Q: The target is a MerR family transcriptional regulator from Bacteroidota, possibly a single domain: MNQLPIFEENQENLKRYYTIGEVAKLFGVSKSLIRFWEGEFDYLKPAKNSKGDRRFTVHNLEQLKLIYELVKERGFTIEGARLEIRRLQEWEKEKAEVLDQLNKVRAGLEGLKGEL

The starting design is a 63-residue minibinder: LPQEYYDEMDEFLETVFRMTEPDTAEELLNWFDYDDMSEEEQAEFRAIFREKFEIYMEAKRNQ

Predicted complex (target, then binder):
């Protein structure tokens, strides 16, 4: 069962950054496992403050959610999860390229309309 | 050592052994945070972790 909490705005300001302890609590895993995943997945690159403490953005939490799903729920090995993440990233890139080409076709058609 | 450290070790080892094939306990010990532990606690943690690592290694070999 997926036990990840849903992020909700419950104050005027959502946190821009989460600590590793907060992230561990949100995902129901240890801090050591979060550190392990950061080291093994180039996909996840949280910022660090001047003291070297990790600072996780909402985007990083989305990245962790995917890692959690692949590893904990679907049982992927680390190599399998890396490949799946790469495949999903390539799909998003291909989608963006298709949308860009469709926009170019639309622009060309608008130009032809103007010549009438 | 508080029970929460034992639980963390087991969770970590269960997950890591499913994901990868670690060779030594030492390669894994660096993922833990020791800042809240005395030198004596750290030594105890490492000794217990190494013992648990070998148990997981044996279980893996017997699958």
């Amino acid at each position: 069962m997926n036990q990840l909490p849903i992020f909700e705005e419950n104050q005027e300001n959502l946190k821009r950054y989460y600590t590793i302890g907060e992230v561990a609590k949100l995902f129901g895993v240890s801090k050591s496992l979060i550190r392990f995943w950061e080291g093994e997945f180039d996909y996840l690159k949280p910022a660090k403050n001047s003291k070297g403490d990790r600072r996780f953005t909402v985007h990083n939490l989305e990245q962790l959610k995917l890692i959690y799903e692949l590893v904990k729920e679907r049982g992927f090995t680390i190599e399998g999860a890396r490949l799946e993440i790469r495949r999903l990233q390539e799909w998003e890139k291909e989608k963006a390229e298709v949308l860009d080409q469709l926009n170019k076709v639309r622009a060309g058609l608008e130009g032809l309309k103007g010549e009438l | 050592l508080p029970q929460e450290y034992y639980d963390e070790m087991d969770e970590f080892l269960e997950t890591v052994f499913r994901m990868t094939e670690p060779d030594t306990a030492e390669e894994l010990l660096n993922w833990f945070d020791y800042d809240d532990m005395s030198e004596e606690e750290q030594a105890e943690f490492r000794a217990i972790f190494r013992e648990k690592f070998e148990i997981y290694m044996e279980a893996k070999r017997n699958q």

How does it sit?

A: Its first helix lays Phe12, Val16 and Met19 along a hydrophobic target patch that includes Leu33, Phe36, Trp37 and Ile78. Trp31, on its second helix, meets target Arg35 and Phe36. All structures and outcomes here are computed predictions, not measurements.

Q: Would serine in place of Thr24, a loop residue with no steady target contact, give me a better binder?

A: Yes, a better binder is predicted, and this mutant becomes the current lead. Ser24 makes no steady contact either, so the interface doesn't explain the gain.

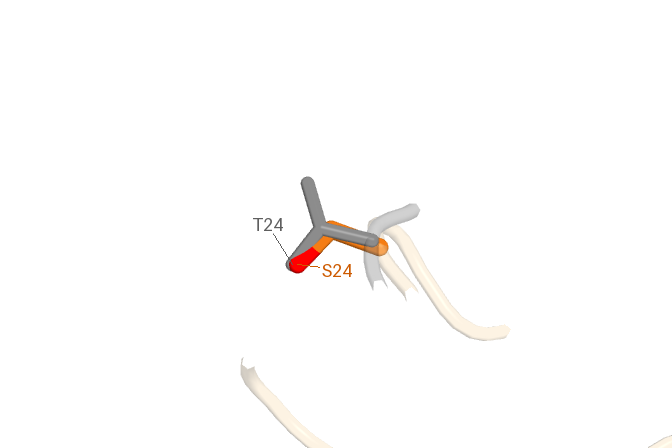
Serine in place of Thr24, with the old side chain gray, the new one orange, and no target residue (otherwise blue) near enough to draw. Only one of the repeated predictions is pictured each time, with dashes for its possible hydrogen bonds; a bond that most other predictions lack is treated as absent in the text.

Q: How do serine in place of loop residue Pro2 and glutamine in place of third-helix Glu41 affect recognition? Neither original steadily touches the target.

A: Predicted recognition suffers greatly, with no reliable binding pose. The contacts offer no explanation.

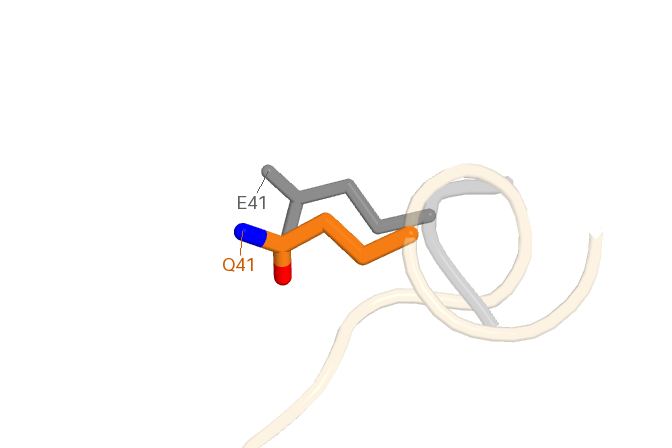
Glutamine in place of Glu41, with no target residue nearby.

Q: Glu8 hydrogen-bonds to target Ser32, while loop residue Asp33 grazes target Lys31 and Arg35. Do aspartate in place of Glu8 and proline in place of Asp33 destabilize the association?

A: Yes, the modelled association is far less stable, its geometry uncertain. Aspartate may fall short, or proline may distort the loop.

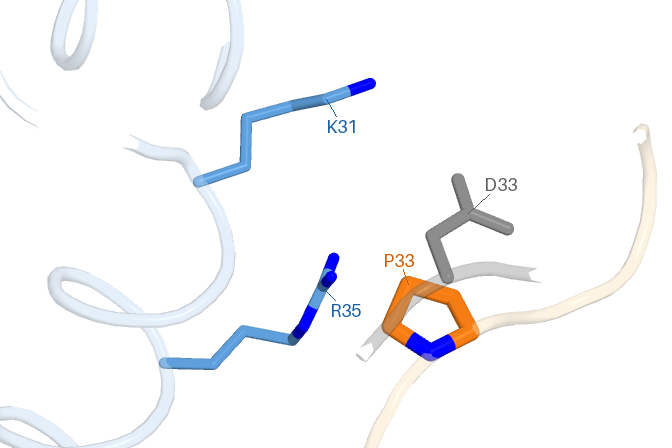
Proline in place of Asp33, beside target Lys31 and Arg35.

Q: Does methionine in place of Thr20, a loop residue resting against target Ile78, weaken the binder?

A: Yes, a much weaker binder is expected. It finds no convincing position, perhaps because the longer side chain crowds this edge.

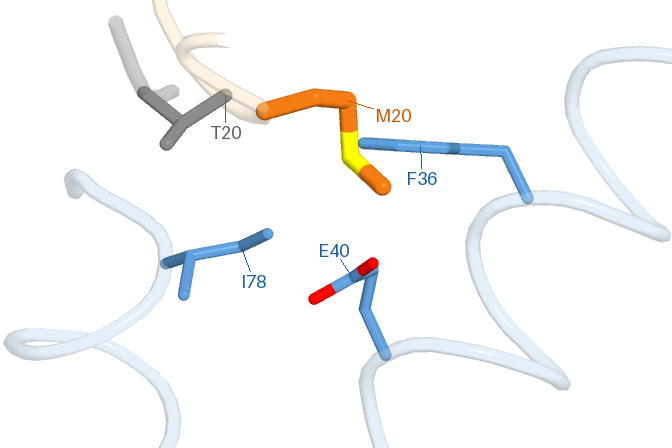
Methionine in place of Thr20, near target Phe36, Glu40 and Ile78.

Q: Glu11 hydrogen-bonds to target Ser30, and Thr15 to target Lys72. With histidine in place of Glu11 and tyrosine in place of Thr15, is binding stronger, weaker or unchanged?

A: Far weaker in the prediction, without a dependable pose. The rings may disrupt those bonds or fit poorly.

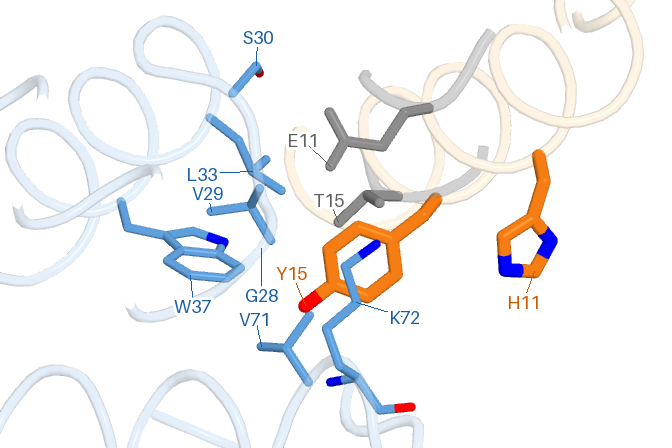
Histidine in place of Glu11 and tyrosine in place of Thr15, near target Ser30, Leu33 and Lys72.

Q: Phe12 and Met19 both lie against target Phe36 and its neighbors. Would arginine in place of Phe12 and leucine in place of Met19 make a better binder?

A: No, a far worse one is predicted, with no clear placement. Burying arginine's charge is probably costly, though branched leucine may also fit badly.

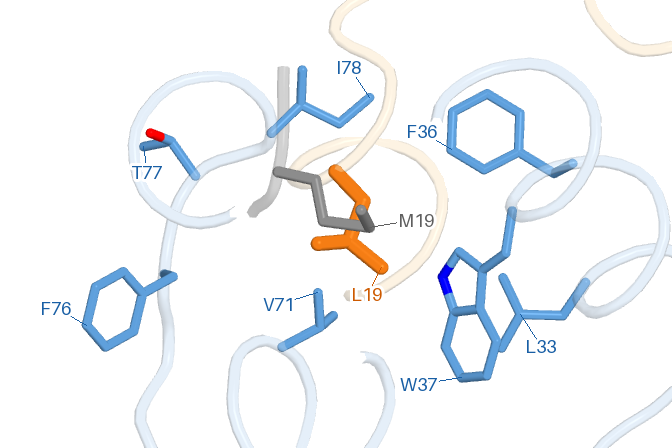
Leucine in place of Met19, among target Phe36, Trp37, Val71 and Ile78.

Q: What happens to recognition with glutamine in place of Met19 and tyrosine in place of Trp31? Met19 touches target Phe36, Trp37, Phe41, Val71 and Ile78; Trp31 touches target Arg35, Phe36 and Gly39.

A: Predicted recognition improves greatly, and both swaps join Ser24 in the current lead. Gln19 hydrogen-bonds to target Trp37, still touches Val71 and keeps the backbone bond to Ile78. Tyr31 retains the contacts with target Arg35 and Phe36, while Glu11 and Thr15 lose their hydrogen bonds. An amide may suit a pocket containing tryptophan's ring NH, but this mutant cannot separate the swaps.

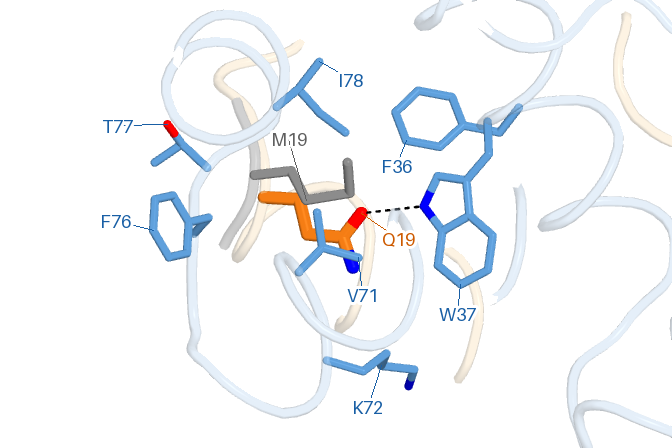
Glutamine in place of Met19, among target Trp37, Val71 and Ile78.

Q: Thr15 now rests on target Leu33, with Gln19 bonded to target Trp37. Do glutamine in place of Thr15 and tyrosine in place of Gln19 make association less stable?

A: Yes, computed stability falls sharply, and the pose is unreliable. Tyrosine may be too bulky for the pocket, though Gln15 could contribute.

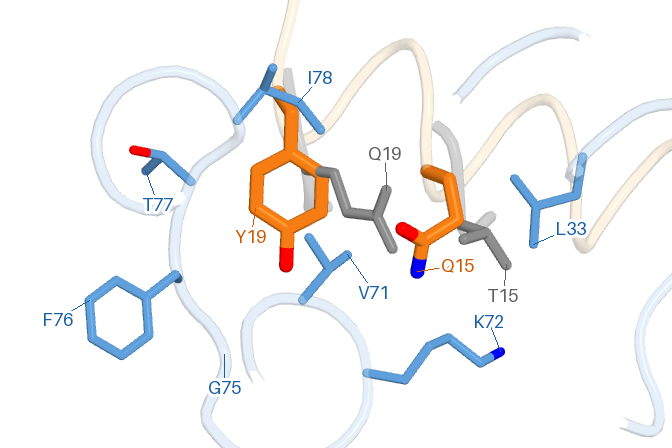
Glutamine in place of Thr15 and tyrosine in place of Gln19, near target Leu33, Val71 and Ile78.

Q: Tyr31 leans on target Arg35 and Phe36, and Asp33 now forms a salt bridge with target Lys31. Is the binder weaker with aspartate in place of Tyr31 and glutamate in place of Asp33?

A: Yes, much weaker by prediction, with no settled arrangement. A small carboxylate probably cannot replace the ring's packing, and longer Glu33 might misalign the bridge.

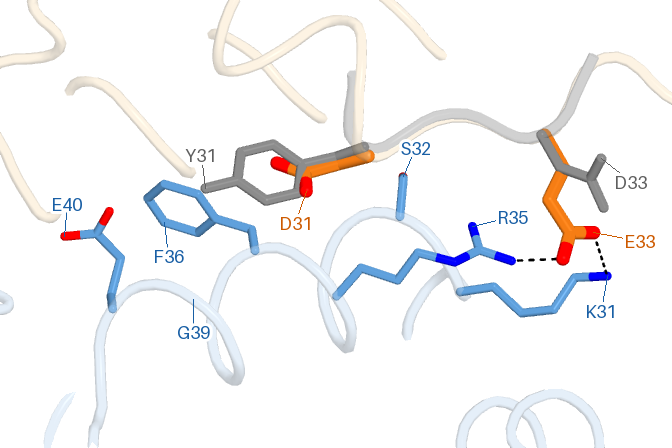
Aspartate in place of Tyr31 and glutamate in place of Asp33, near target Lys31, Arg35 and Phe36.

Q: Take leucine in place of Gln19, target Trp37's partner, and glutamate in place of loop residue Phe32, which touches target Ser32. Stronger, weaker or no change?

A: Much weaker binding is expected, and no trustworthy pose emerges. Leucine's side chain cannot hydrogen-bond and glutamate puts charge where a ring sits; either could matter.

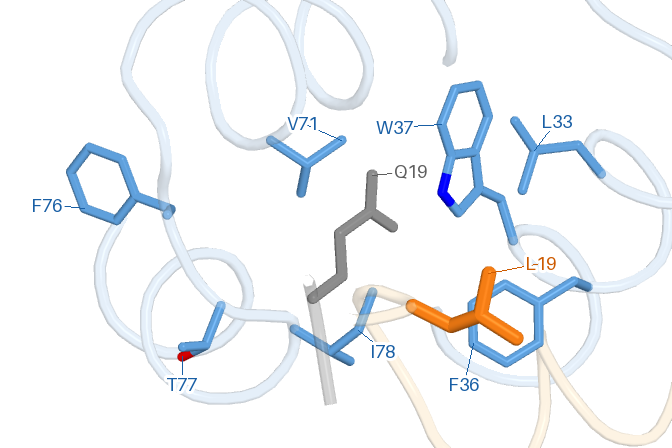
Leucine in place of Gln19, among target Trp37, Val71 and Ile78.

Q: Would restoring tryptophan in place of Tyr31, against target Arg35 and Phe36, improve on the current lead?

A: No, the predicted binder is worse. Trp31 keeps those contacts and adds target Gly39, and Thr15 regains its bond to target Lys72. So tyrosine itself helps alongside Gln19, although the contacts don't show why.

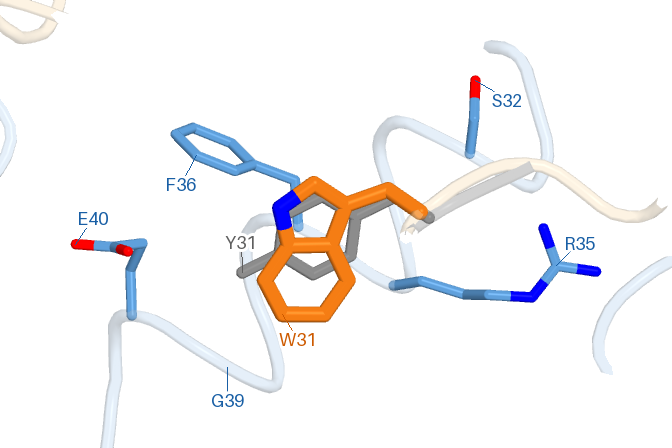
Tryptophan in place of Tyr31, beside target Arg35, Phe36 and Gly39.

Q: Phe12 and Val16 both press on target Phe36. How does recognition respond to isoleucine in place of Phe12 and methionine in place of Val16?

A: Modelled recognition suffers badly, leaving the placement uncertain. Both replacements are hydrophobic, so shape probably matters too.

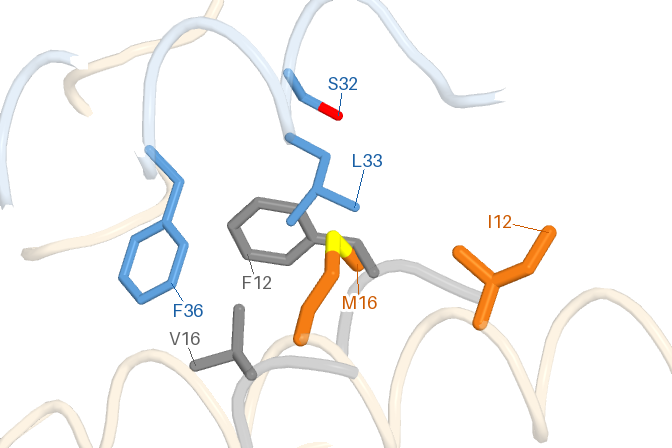
Isoleucine in place of Phe12 and methionine in place of Val16, near target Ser32, Leu33 and Phe36.

Q: Phe12 covers target Ser32, Leu33 and Phe36, while Gln19 engages target Trp37 and Ile78. Is association less stable with valine in place of Phe12 and glutamate in place of Gln19?

A: Yes, far less stable as computed. Glu19 keeps glutamine's contacts and Glu11 gains bonds to target Ser30, but Val12 only brushes target Ser30 and Ser32. Lost aromatic packing is a likely cause, though burying Glu19's charge could also hurt.

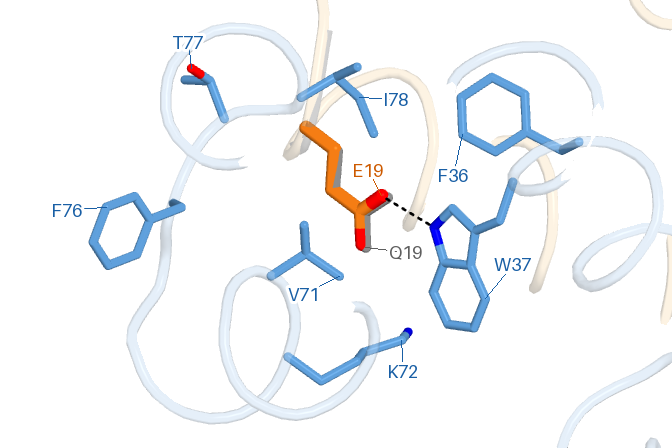
Glutamate in place of Gln19, among target Trp37, Val71 and Ile78.

Q: Does phenylalanine in place of Tyr31, the ring against target Arg35 and Phe36, weaken binding?

A: Yes, predicted binding is much weaker, with no well-defined pose. Only the hydroxyl is removed, which suggests it matters, yet Tyr31's hydrogen bond to target Arg35 uses the binder's backbone. The contacts leave this unexplained.

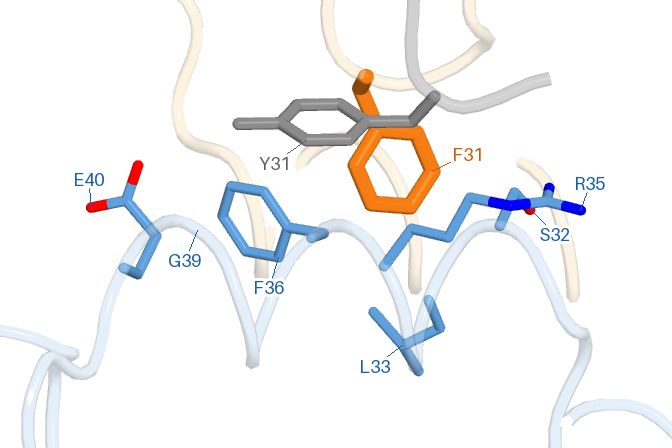
Phenylalanine in place of Tyr31, near target Arg35, Phe36 and Glu40.

Q: Where does tryptophan in place of Gln19, which bonds to target Trp37 and Ile78, belong: stronger, weaker or unchanged?

A: Far weaker, the prediction says. Trp19 contacts target Phe36, Trp37, Val71 and Ile78 but loses both hydrogen bonds. Hydrophobic bulk apparently cannot compensate.

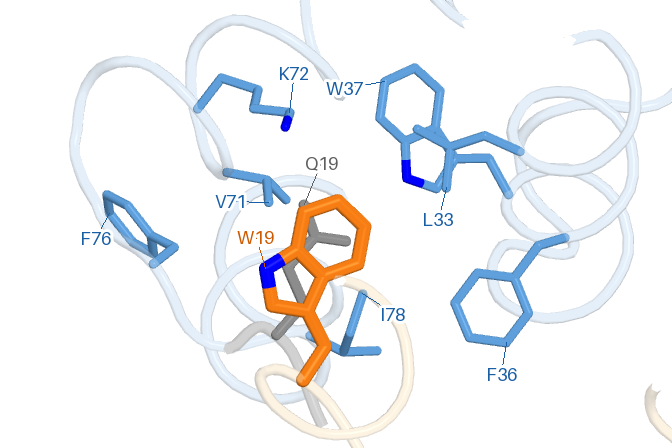
Tryptophan in place of Gln19, among target Phe36, Trp37, Val71 and Ile78.

Q: Glu11 just skims target Gly28, and Thr15 touches target Leu33. Would leucine in place of Glu11 and glutamate in place of Thr15 give a better binder?

A: Yes, a better binder is predicted, and it becomes the current lead. Glu15 forms a salt bridge with target Lys72, while Leu11 has no steady contact. Arg18 gains a hydrogen bond to target Val71's backbone, and Glu8 loses its bond to target Ser32. The charge pair plausibly drives the gain, though neither swap appears alone.

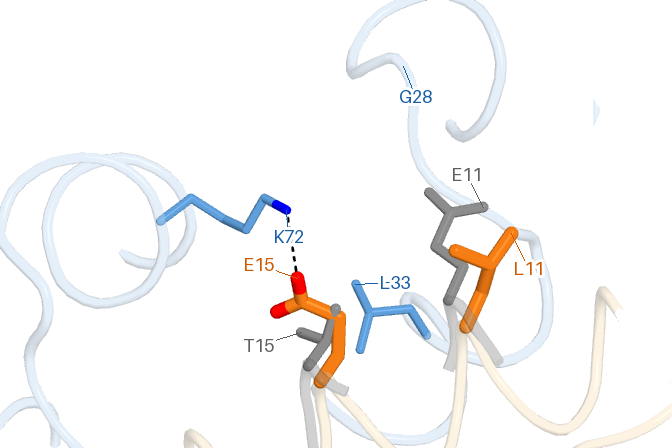
Leucine in place of Glu11 and glutamate in place of Thr15, near target Gly28, Leu33 and Lys72.

Q: Which design ranks best overall?

A: That mutant, carrying Leu11, Glu15, Gln19, Ser24 and Tyr31, is predicted to bind far better than the start, with a confidently modelled interface: LPQEYYDEMDLFLEEVFRQTEPDSAEELLNYFDYDDMSEEEQAEFRAIFREKFEIYMEAKRNQ

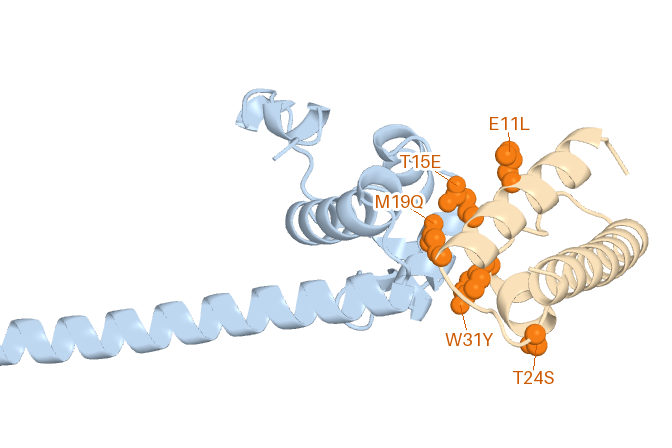
The final complex, target pale blue and binder pale orange, with side chains differing from the start as orange spheres.

Q: What does this target want from a binder?

A: The predictions favor hydrophobic cover for target Phe36, from the binder's Phe12, Val16 and Leu28, with compact Thr20 alongside. They prefer glutamine at binder position 19, bonding to target Trp37 and Ile78, and tyrosine at 31, against target Arg35 and Phe36. Around that core, the best design pairs acids with bases: Glu15 with target Lys72, and Asp33 with target Lys31 and Arg35.

They disfavor tryptophan at binder position 19, methionine at 20, and phenylalanine or tryptophan at 31. Every mutant replacing Phe12 also fares far worse, though always with a second swap, so keeping that ring is the safer choice.